The starting design is a 124-residue nanobody (VHH) directed at a beta-lactamase-inhibitor-like, PepSY-like domain-containing protein from Bacteroidales. All structures and binding effects are predicted by computation, not measured.

Target sequence: MPAPISEFVSRYFPEQDVTEFGSTDDGYLVRLRNSAAITFNNNYYWLSINGYGGTLPQMLLFDEFPPALYEHLQAMEELNNVYAVSRDHRSYFVRLLDSDISYDIATGDITRKN

Starting binder sequence: QVQLQESGGGLVQPGGSLRLSCAASGRTFSMFEMGWFRQAPGKGREFVASINNNGGYTDYTDSVKGRFTISRDNAKNTMYLQMNNLKPEDTATYYCARLLFVFFGGEHYKVDHWGQGTQVTVSS

Modelled complex:
């Protein structure tokens, strides 16, 4: 398992073991003992983080989310309800308990879907 | 490297039922979210339903809610789509898909691997 991936897991999921590691068409997939899954591209940037019934770590949200998105979630009292996130070069897509939101990096626009 | 094989398609009358199955090869099935997509002649491939890796979350396109049920059996490396009260507009080739993720009721997704497809025809 590439060192950048191991380092990411150790930083944000320090109490979890990696149970599965494999290649995808365009990168890597990591599964943790608590069922969480993380996908990476070939340059080791994460593409998606899915808790699969568990919430995502608070340090991950603070470090990896754009500040405006983080502050939005904080203001809506949703920081403890983040179950998954994915991103591309344009947007972040966040799964909450009963809804999903998107955040446009260029405009700061947030869209909510129940 | 992974192989996905759909089965259970066929010809059925309106109001009838079919159950599709998707068998996956390999030992990574339980790592992935799975989905069903369909493509009618002359149309693009559209999202039908998705299920997370352990079955705790499901999602459906609006036109099939209440009629279709997605499920999975990770011990058998198999995903299912129970289709009830079928209508002519459900006629399509149905594809199973191994997903990296899906959000927004199928408006935002990334497929890792597609199945071969199985034909469902709803005709009187």
């Amino acid at each position: 398992m590439p060192a950048p991936i191991s380092e990411f897991v150790s930083r944000y999921f320090p109490e979890q073991d990696v149970t599965e590691f494999g290649s995808t068409d365009d990168g890597y997939l990591v599964r943790l003992r608590n069922s969480a899954a993380i996908t990476f591209n070939n340059n080791y940037y994460w593409l998606s983080i899915n808790g699969y019934g568990g919430t995502l770590p608070q340090m991950l949200l603070f470090d990896e989310f754009p500040p405006a998105l983080y502050e939005h979630l904080q203001a809506m009292e949703e920081l403890n309800n983040v179950y998954a996130v994915s991103r591309d070069h344009r947007s972040y897509f966040v799964r909450l308990l009963d809804s999903d939101i998107s955040y446009d990096i260029a405009t700061g626009d947030i869209t909510r879907k129940n | 490297q992974v192989q996905l094989q759909e089965s259970g398609g066929g010809l059925v009358q309106p109001g009838g039922s079919l159950r599709l199955s998707c068998a996956a090869s390999g030992r990574t099935f339980s790592m992935f979210e799975m989905g069903w997509f369909r493509q009618a002649p002359g149309k693009g491939r559209e999202f039908v339903a998705s299920i997370n890796n352990n079955g705790g979350y499901t999602d459906y396109t609006d036109s099939v809610k209440g009629r279709f049920t997605i499920s999975r059996d990770n011990a058998k490396n198999t995903m299912y789509l129970q289709m009830n009260n079928l209508k002519p507009e459900d006629t399509a080739t149905y594809y199973c898909a191994r997903l990296l993720f899906v959000f927004f009721g199928g408006e935002h997704y990334k497929v890792d691997h597609w199945g071969q497809g199985t034909q469902v025809t709803v005709s009187s």

Numbering is sequential along each chain and follows no antibody scheme. In the binder's CDR1, M31 lies against target E20, L29 and R31, and F32 against L29. In CDR2, N52 and N53 meet target Y52. CDR3 covers the most ground: L100 rests on target T39, F101 on S48 and S86, F103 on A84, V85, S86, F93 and R95, and F104 on F93, D100 to S102 and K113. Binder E107 and K110 form salt bridges with target K113 and D26, respectively.

Each round modifies the best design so far, called the parent, and changes carry forward only when they improve on it.

## Round 1: H108K

The binder bearing H108K is predicted to engage the target less tightly than the parent does. H108 in CDR3 hydrogen-bonds to target S86 and leans on F93, whereas lysine finds no stable partner. The pose shifts, and binder F101 leaves target S48 and S86. A compact polar ring probably suits this spot better than a flexible cation.

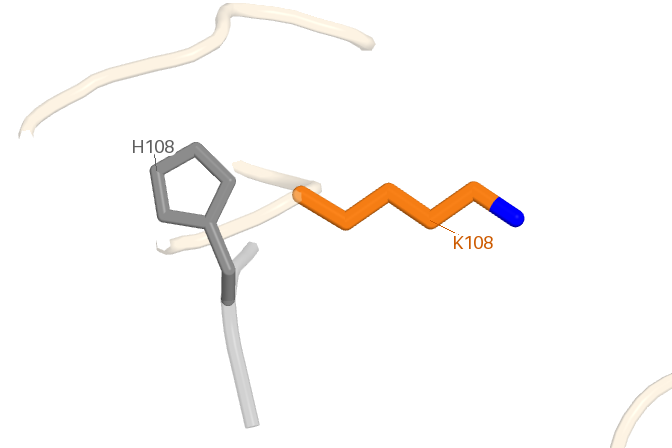
H108K, with the parent superposed on the new pose, the old side chain gray and the new one orange; target residues, blue elsewhere, are too distant to appear. In every panel, a dashed line is a polar contact in that particular model; the discussion ignores those that don't recur across predictions.

## Round 2: F103V

The sequence containing F103V binds with about the same predicted tightness. Of the target patch beneath the phenylalanine, valine reaches only S86. Binder M31 gains target F21 and G22, and binder E33 a hydrogen bond to target Y52, which may offset the loss.

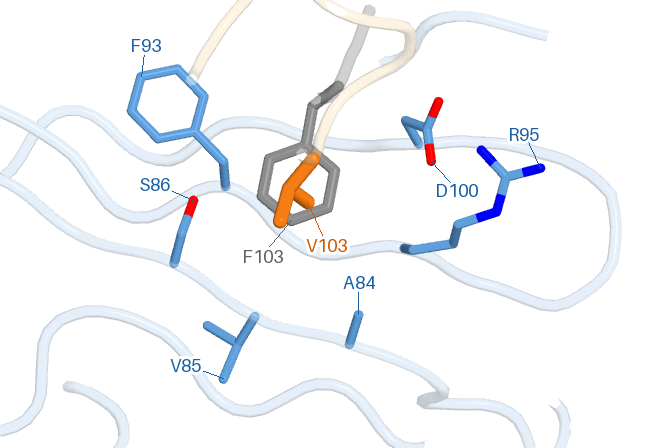
F103V with target A84, V85, S86, F93, R95 and D100.

## Round 3: G105D

The modelled interface with G105D is likely about as good as the parent's. This CDR3 glycine has no lasting contact, and aspartate only grazes target R95 without forming a salt bridge, so the added charge appears to earn little.

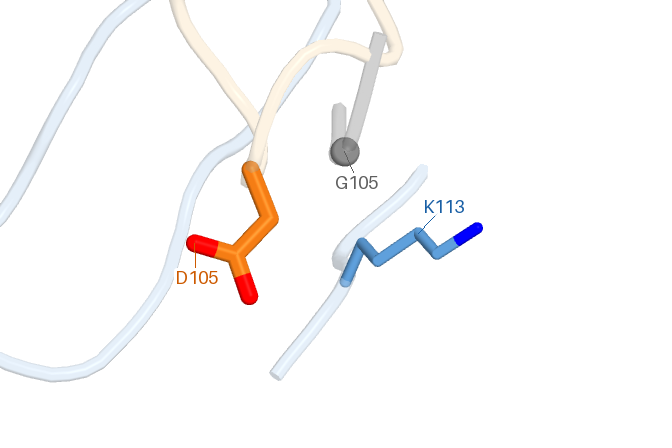
G105D with target K113.

## Round 4: M31Y+N53W+F104Y+H108F

With M31Y+N53W+F104Y+H108F, the binder's predicted hold on the target loosens greatly. All four original residues touch the target, across the three CDRs, but the variant cannot be placed reliably. The added aromatic bulk may not fit, although no single change can be blamed.

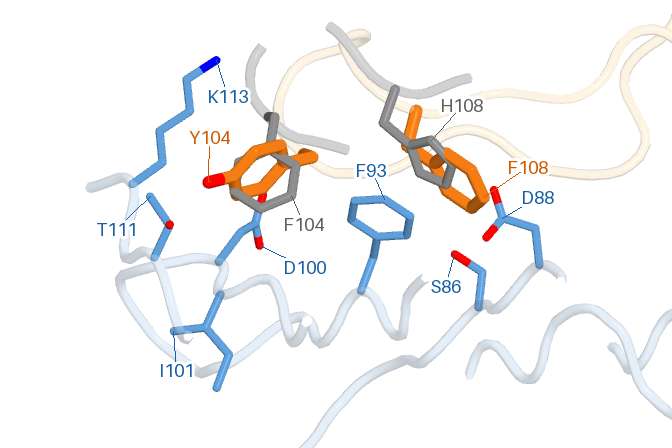
F104Y and H108F with target S86, F93, D100, K113 and neighbours.

## Round 5: Y57F

The interaction made by the Y57F variant gains predicted strength, and it becomes the parent. Neither ring at this CDR2 position holds a persistent target contact. Binder M31 gains target F21, while binder V102 loses its backbone hydrogen bond to target R95 and binder F104 its packing on target K113. These contacts do not explain the benefit of removing the hydroxyl.

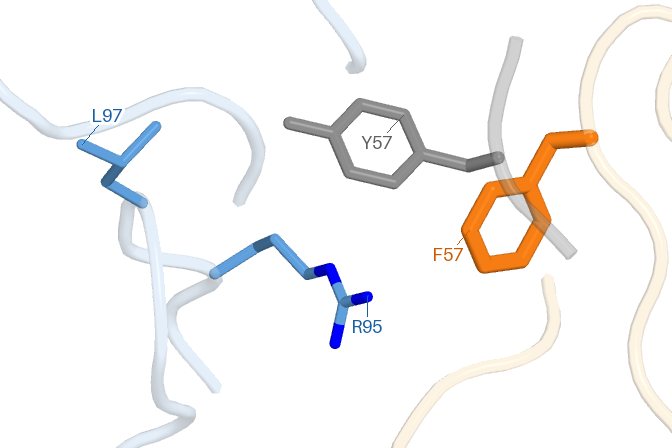
Y57F with target R95 and L97.

## Round 6: F101W

Carrying F101W, the binder is impaired in predicted binding. Tryptophan covers target S48 and S86 just as phenylalanine does. Elsewhere, binder F104 regains target K113 and binder D112 leaves target T24. The larger ring finds no new partner, but the cause of the decline is unclear.

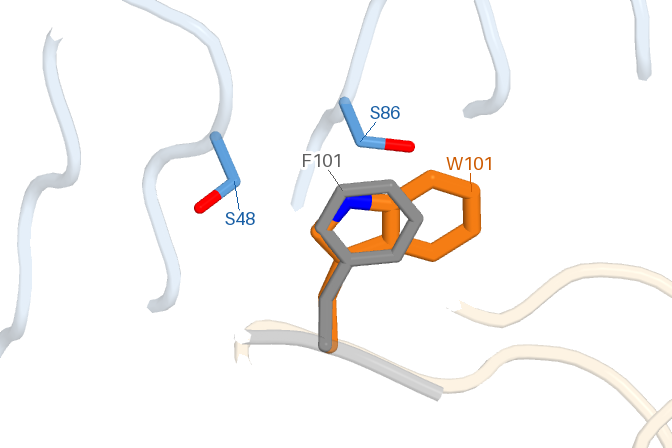
F101W with target S48 and S86.

## Round 7: G105P

The binder bearing G105P is expected to engage less tightly than the parent. Proline reaches target F93, which glycine does not, but binder F101 loses its packing on target S48 and S86, and binder F103 its packing on S86. In this parent, a stiffer backbone may unseat the neighbouring rings.

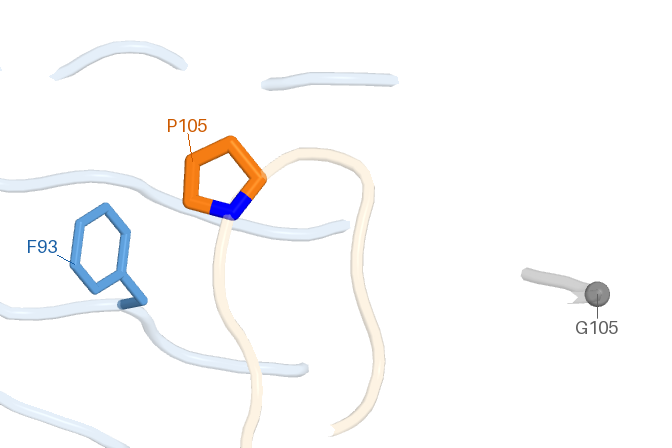
G105P with target F93, the parent superposed on the new pose.

## Round 8: F32V+F103L+F104L+E107G

The sequence containing F32V+F103L+F104L+E107G is predicted to bind far more loosely. The pose shifts: binder position 32 leaves target T24 and L29, and position 103 moves from target A84, V85 and S86 to F93, R95 and D100. Binder L104 still meets target F93 and D100, but G107 cannot keep the salt bridge to target K113. The individual effects cannot be separated.

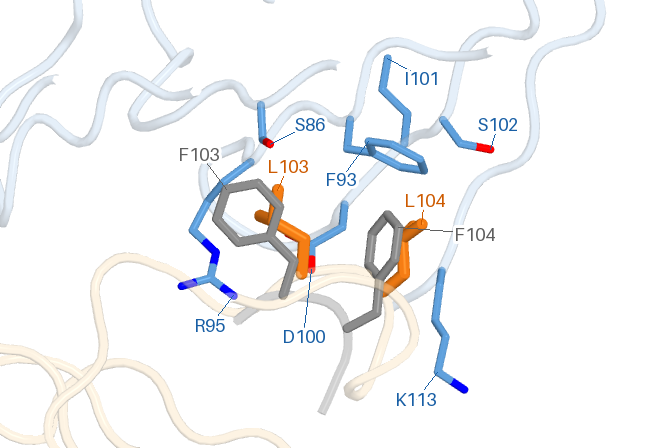
F103L and F104L with target S86, F93, R95, D100 and neighbours.

## Round 9: F32E

The computed interface with F32E is likely on a par with the parent's. Glutamate trades the ring's packing on target T24 and L29 for a salt bridge to R31. The binder repositions, its M31 losing target E20, F21 and L29 while its E33 and N53 gain hydrogen bonds. The polar gains plausibly balance the lost packing.

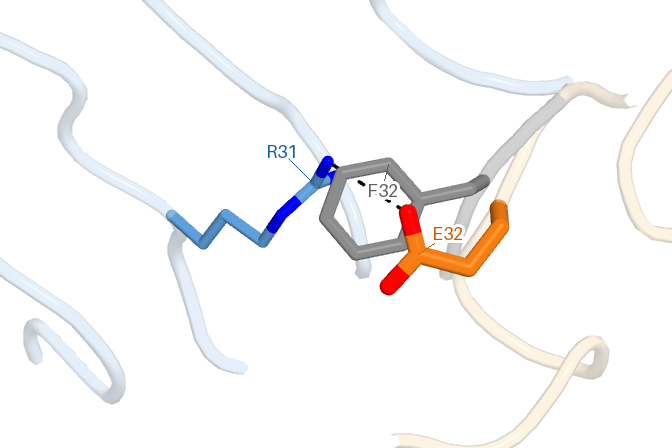
F32E with target R31, the parent superposed on the new pose.

## Round 10: M31I+N52S+F57Y+F101W

With M31I+N52S+F57Y+F101W, the modelled hold loosens. Binder I31 keeps target E20 and L29 but loses F21, and binder W101 keeps only target S48. Binder S52 still meets target Y52, which the restored tyrosine merely brushes. The set reverses round 5 and repeats round 6, so either change may contribute.

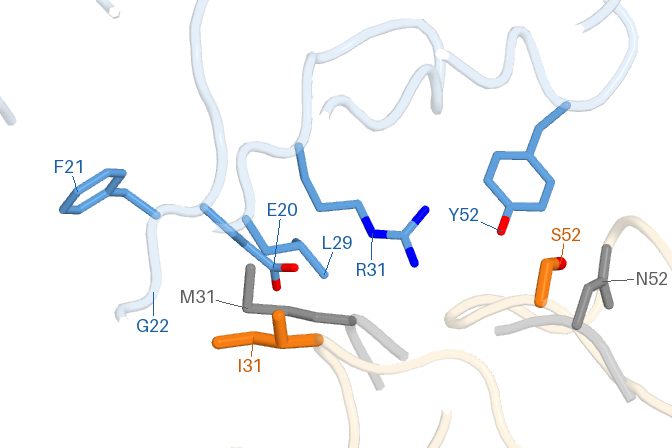
M31I and N52S with target E20, F21, G22, L29, R31 and Y52.

## Round 11: S30K

The interaction made by the S30K variant loses predicted strength. The CDR1 serine hardly reaches target E20, whereas lysine lies against it and forms a salt bridge. The contacts alone do not explain the loss; ordering and desolvating the lysine may cost more than the pairing returns.

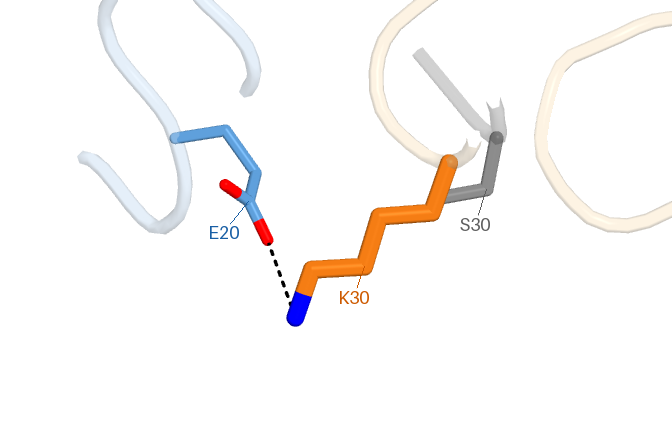
S30K with target E20.

## Round 12: F104W

Carrying F104W, the binder is expected to bind less well. Tryptophan retains target F93 and D100, adds I101, S102 and K113, and makes a backbone hydrogen bond to K113. The wider footprint offers no evident reason for the decline, and shows that more contact need not mean a better prediction.

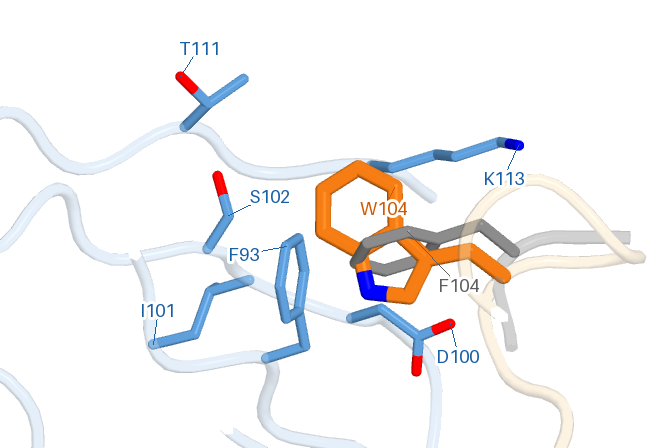
F104W with target F93, D100, I101, S102, T111 and K113.

## Round 13: F57L

The binder bearing F57L is modelled to engage about as tightly as the parent. Neither side chain settles on the target. Binder H113 gains target D25 while binder F104 loses target F93. An aromatic ring seems dispensable at position 57 in this setting.

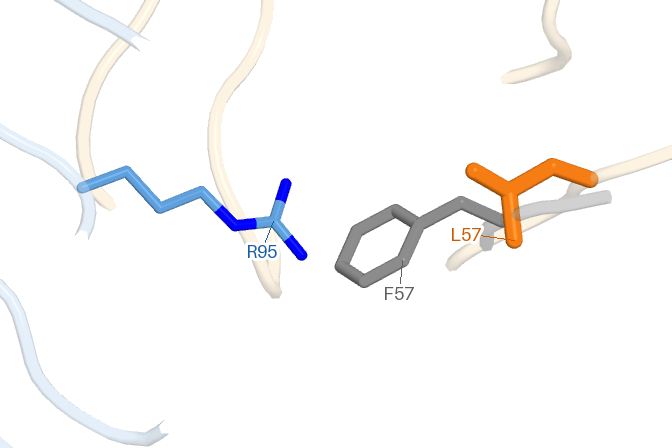
F57L with target R95.

## Round 14: F103I

The sequence containing F103I is computed to bind more loosely. Isoleucine keeps target S86 but gives up A84 and V85. Reduced coverage of this strand may matter, yet valine loses these contacts without penalty in round 2, so the cost may depend on the parent or on gains elsewhere.

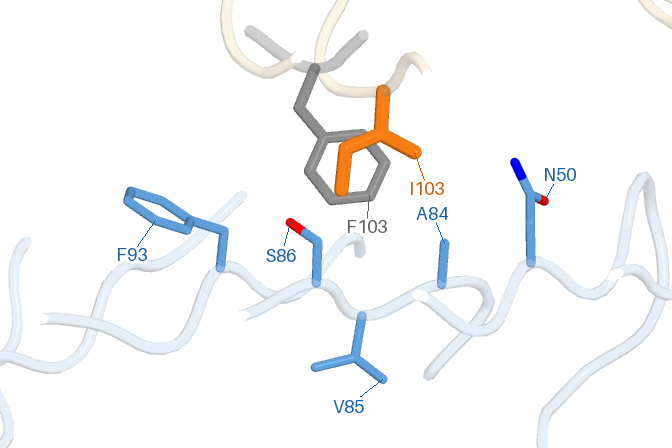
F103I with target N50, A84, V85, S86 and F93.

## Round 15: N52T

The predicted interface with N52T is likely far better, and this variant becomes the parent. Asparagine rests against target Y52, while threonine only skims it. Binder F104 exchanges its packing on target F93 and D100 for a backbone hydrogen bond to R95. The β-branched residue may favour a useful CDR2 shape, but the contacts do not account for so large a gain.

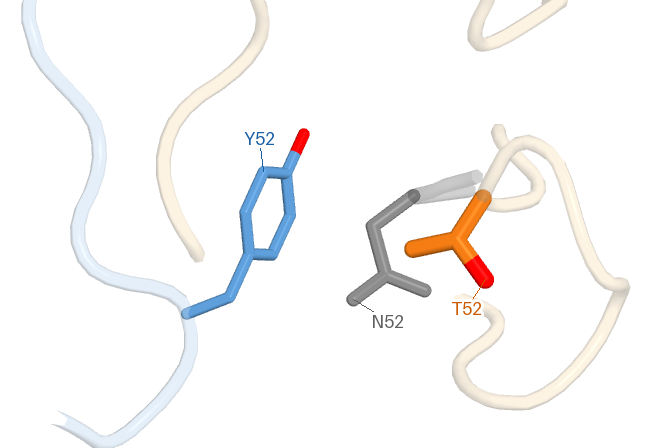
N52T with target Y52.

## Round 16: G56A+F101W+G105P+E107G

With G56A+F101W+G105P+E107G, the predicted hold tightens, and all four changes carry forward. Binder A56, like the glycine before it, has no settled contact, and W101 stays on target S48 and S86. Binder P105 gains a backbone hydrogen bond to target R95. The salt bridge from position 107 to target K113 disappears, while one forms between binder E33 and target R31. F101W and G105P each do worse alone on an earlier parent, so context may matter, but no single change can be credited.

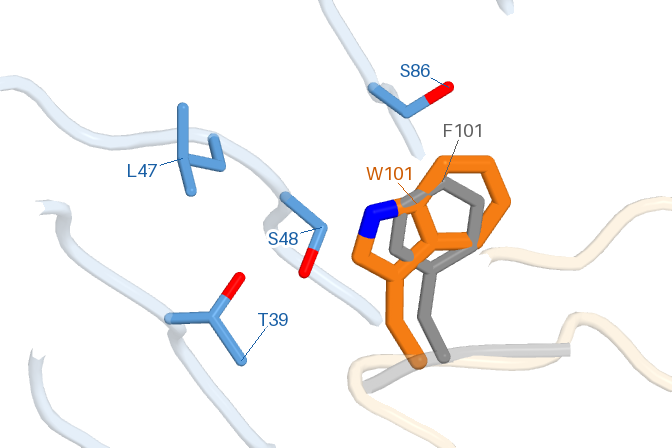
F101W with target T39, L47, S48 and S86.

## Round 17: W101R

The interaction made by the W101R variant loses a great deal of predicted strength. Arginine abandons target S48 and S86 for Y52. Binder L100 loses target T39, and the salt bridge from binder E33 to target R31 breaks. The small target serines probably offer a flat seat better suited to a ring than to a long charged chain.

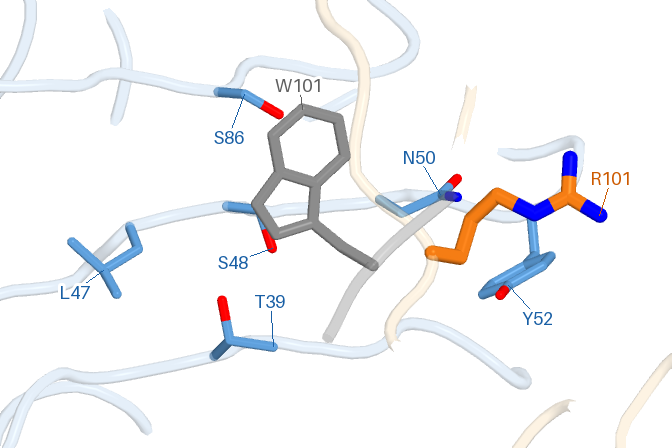
W101R with target T39, L47, S48, N50, Y52 and S86.

## Round 18: F32H

Carrying F32H, the binder is severely impaired in predicted binding. Histidine keeps target L29 but loses T24, and binder H113 stops packing against target D25. The smaller, more polar ring may fill this site poorly while lacking the compensating salt bridge that glutamate finds in round 9.

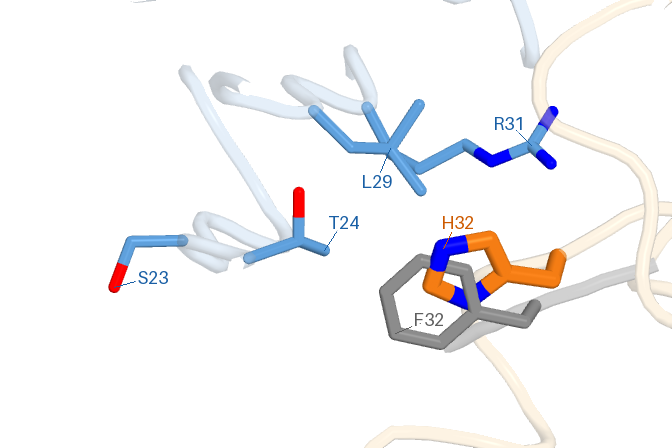
F32H with target S23, T24, L29 and R31.

## Final design and target preferences

The best design comes from round 16. It carries N52T+G56A+Y57F+F101W+G105P+E107G and is predicted to bind far better than the starting design, with a confidently modelled interface.

Final binder sequence: QVQLQESGGGLVQPGGSLRLSCAASGRTFSMFEMGWFRQAPGKGREFVASITNNGAFTDYTDSVKGRFTISRDNAKNTMYLQMNNLKPEDTATYYCARLLWVFFPGGHYKVDHWGQGTQVTVSS

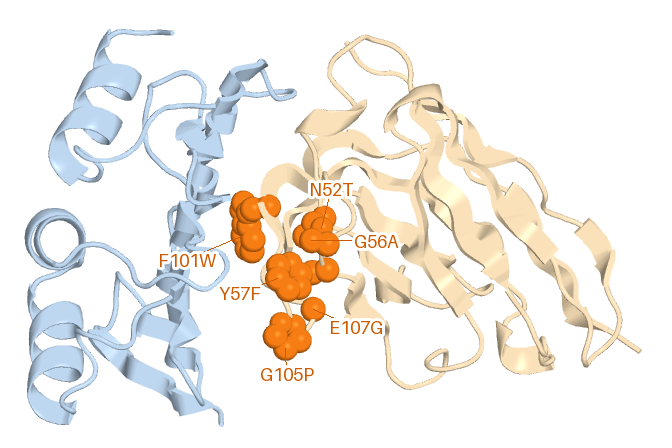
The final complex, with the target pale blue, the binder pale orange and side chains that differ from the start as orange spheres.

The predictions favour nonpolar side chains laid across the target's strands. In CDR1, these are M31 over target E20 to G22 and L29, and F32 over target T24 and L29. In CDR3, they are L100 on target T24 and T39, an aromatic residue at 101 over target S48 and S86, and F103 across target A84 to S86, F93 and R95, although valine is tolerated there in the starting design.

Polar contacts surround this packing: binder H108 pairs with target S86, binder E33 and R98 with target R31 and D25, and the CDR3 backbone with target N50 and R95. In CDR2, the predictions prefer threonine at 52 and phenylalanine or leucine at 57, despite modest direct contact.

They disfavour arginine at binder position 101, histidine at 32, lysine at 30 or 108, isoleucine at 103 and tryptophan at 104, as well as the sets that enlarge or shrink several contact residues at once. On this target, preserving the seating of the existing rings appears a better guide than adding bulk or charge pairs.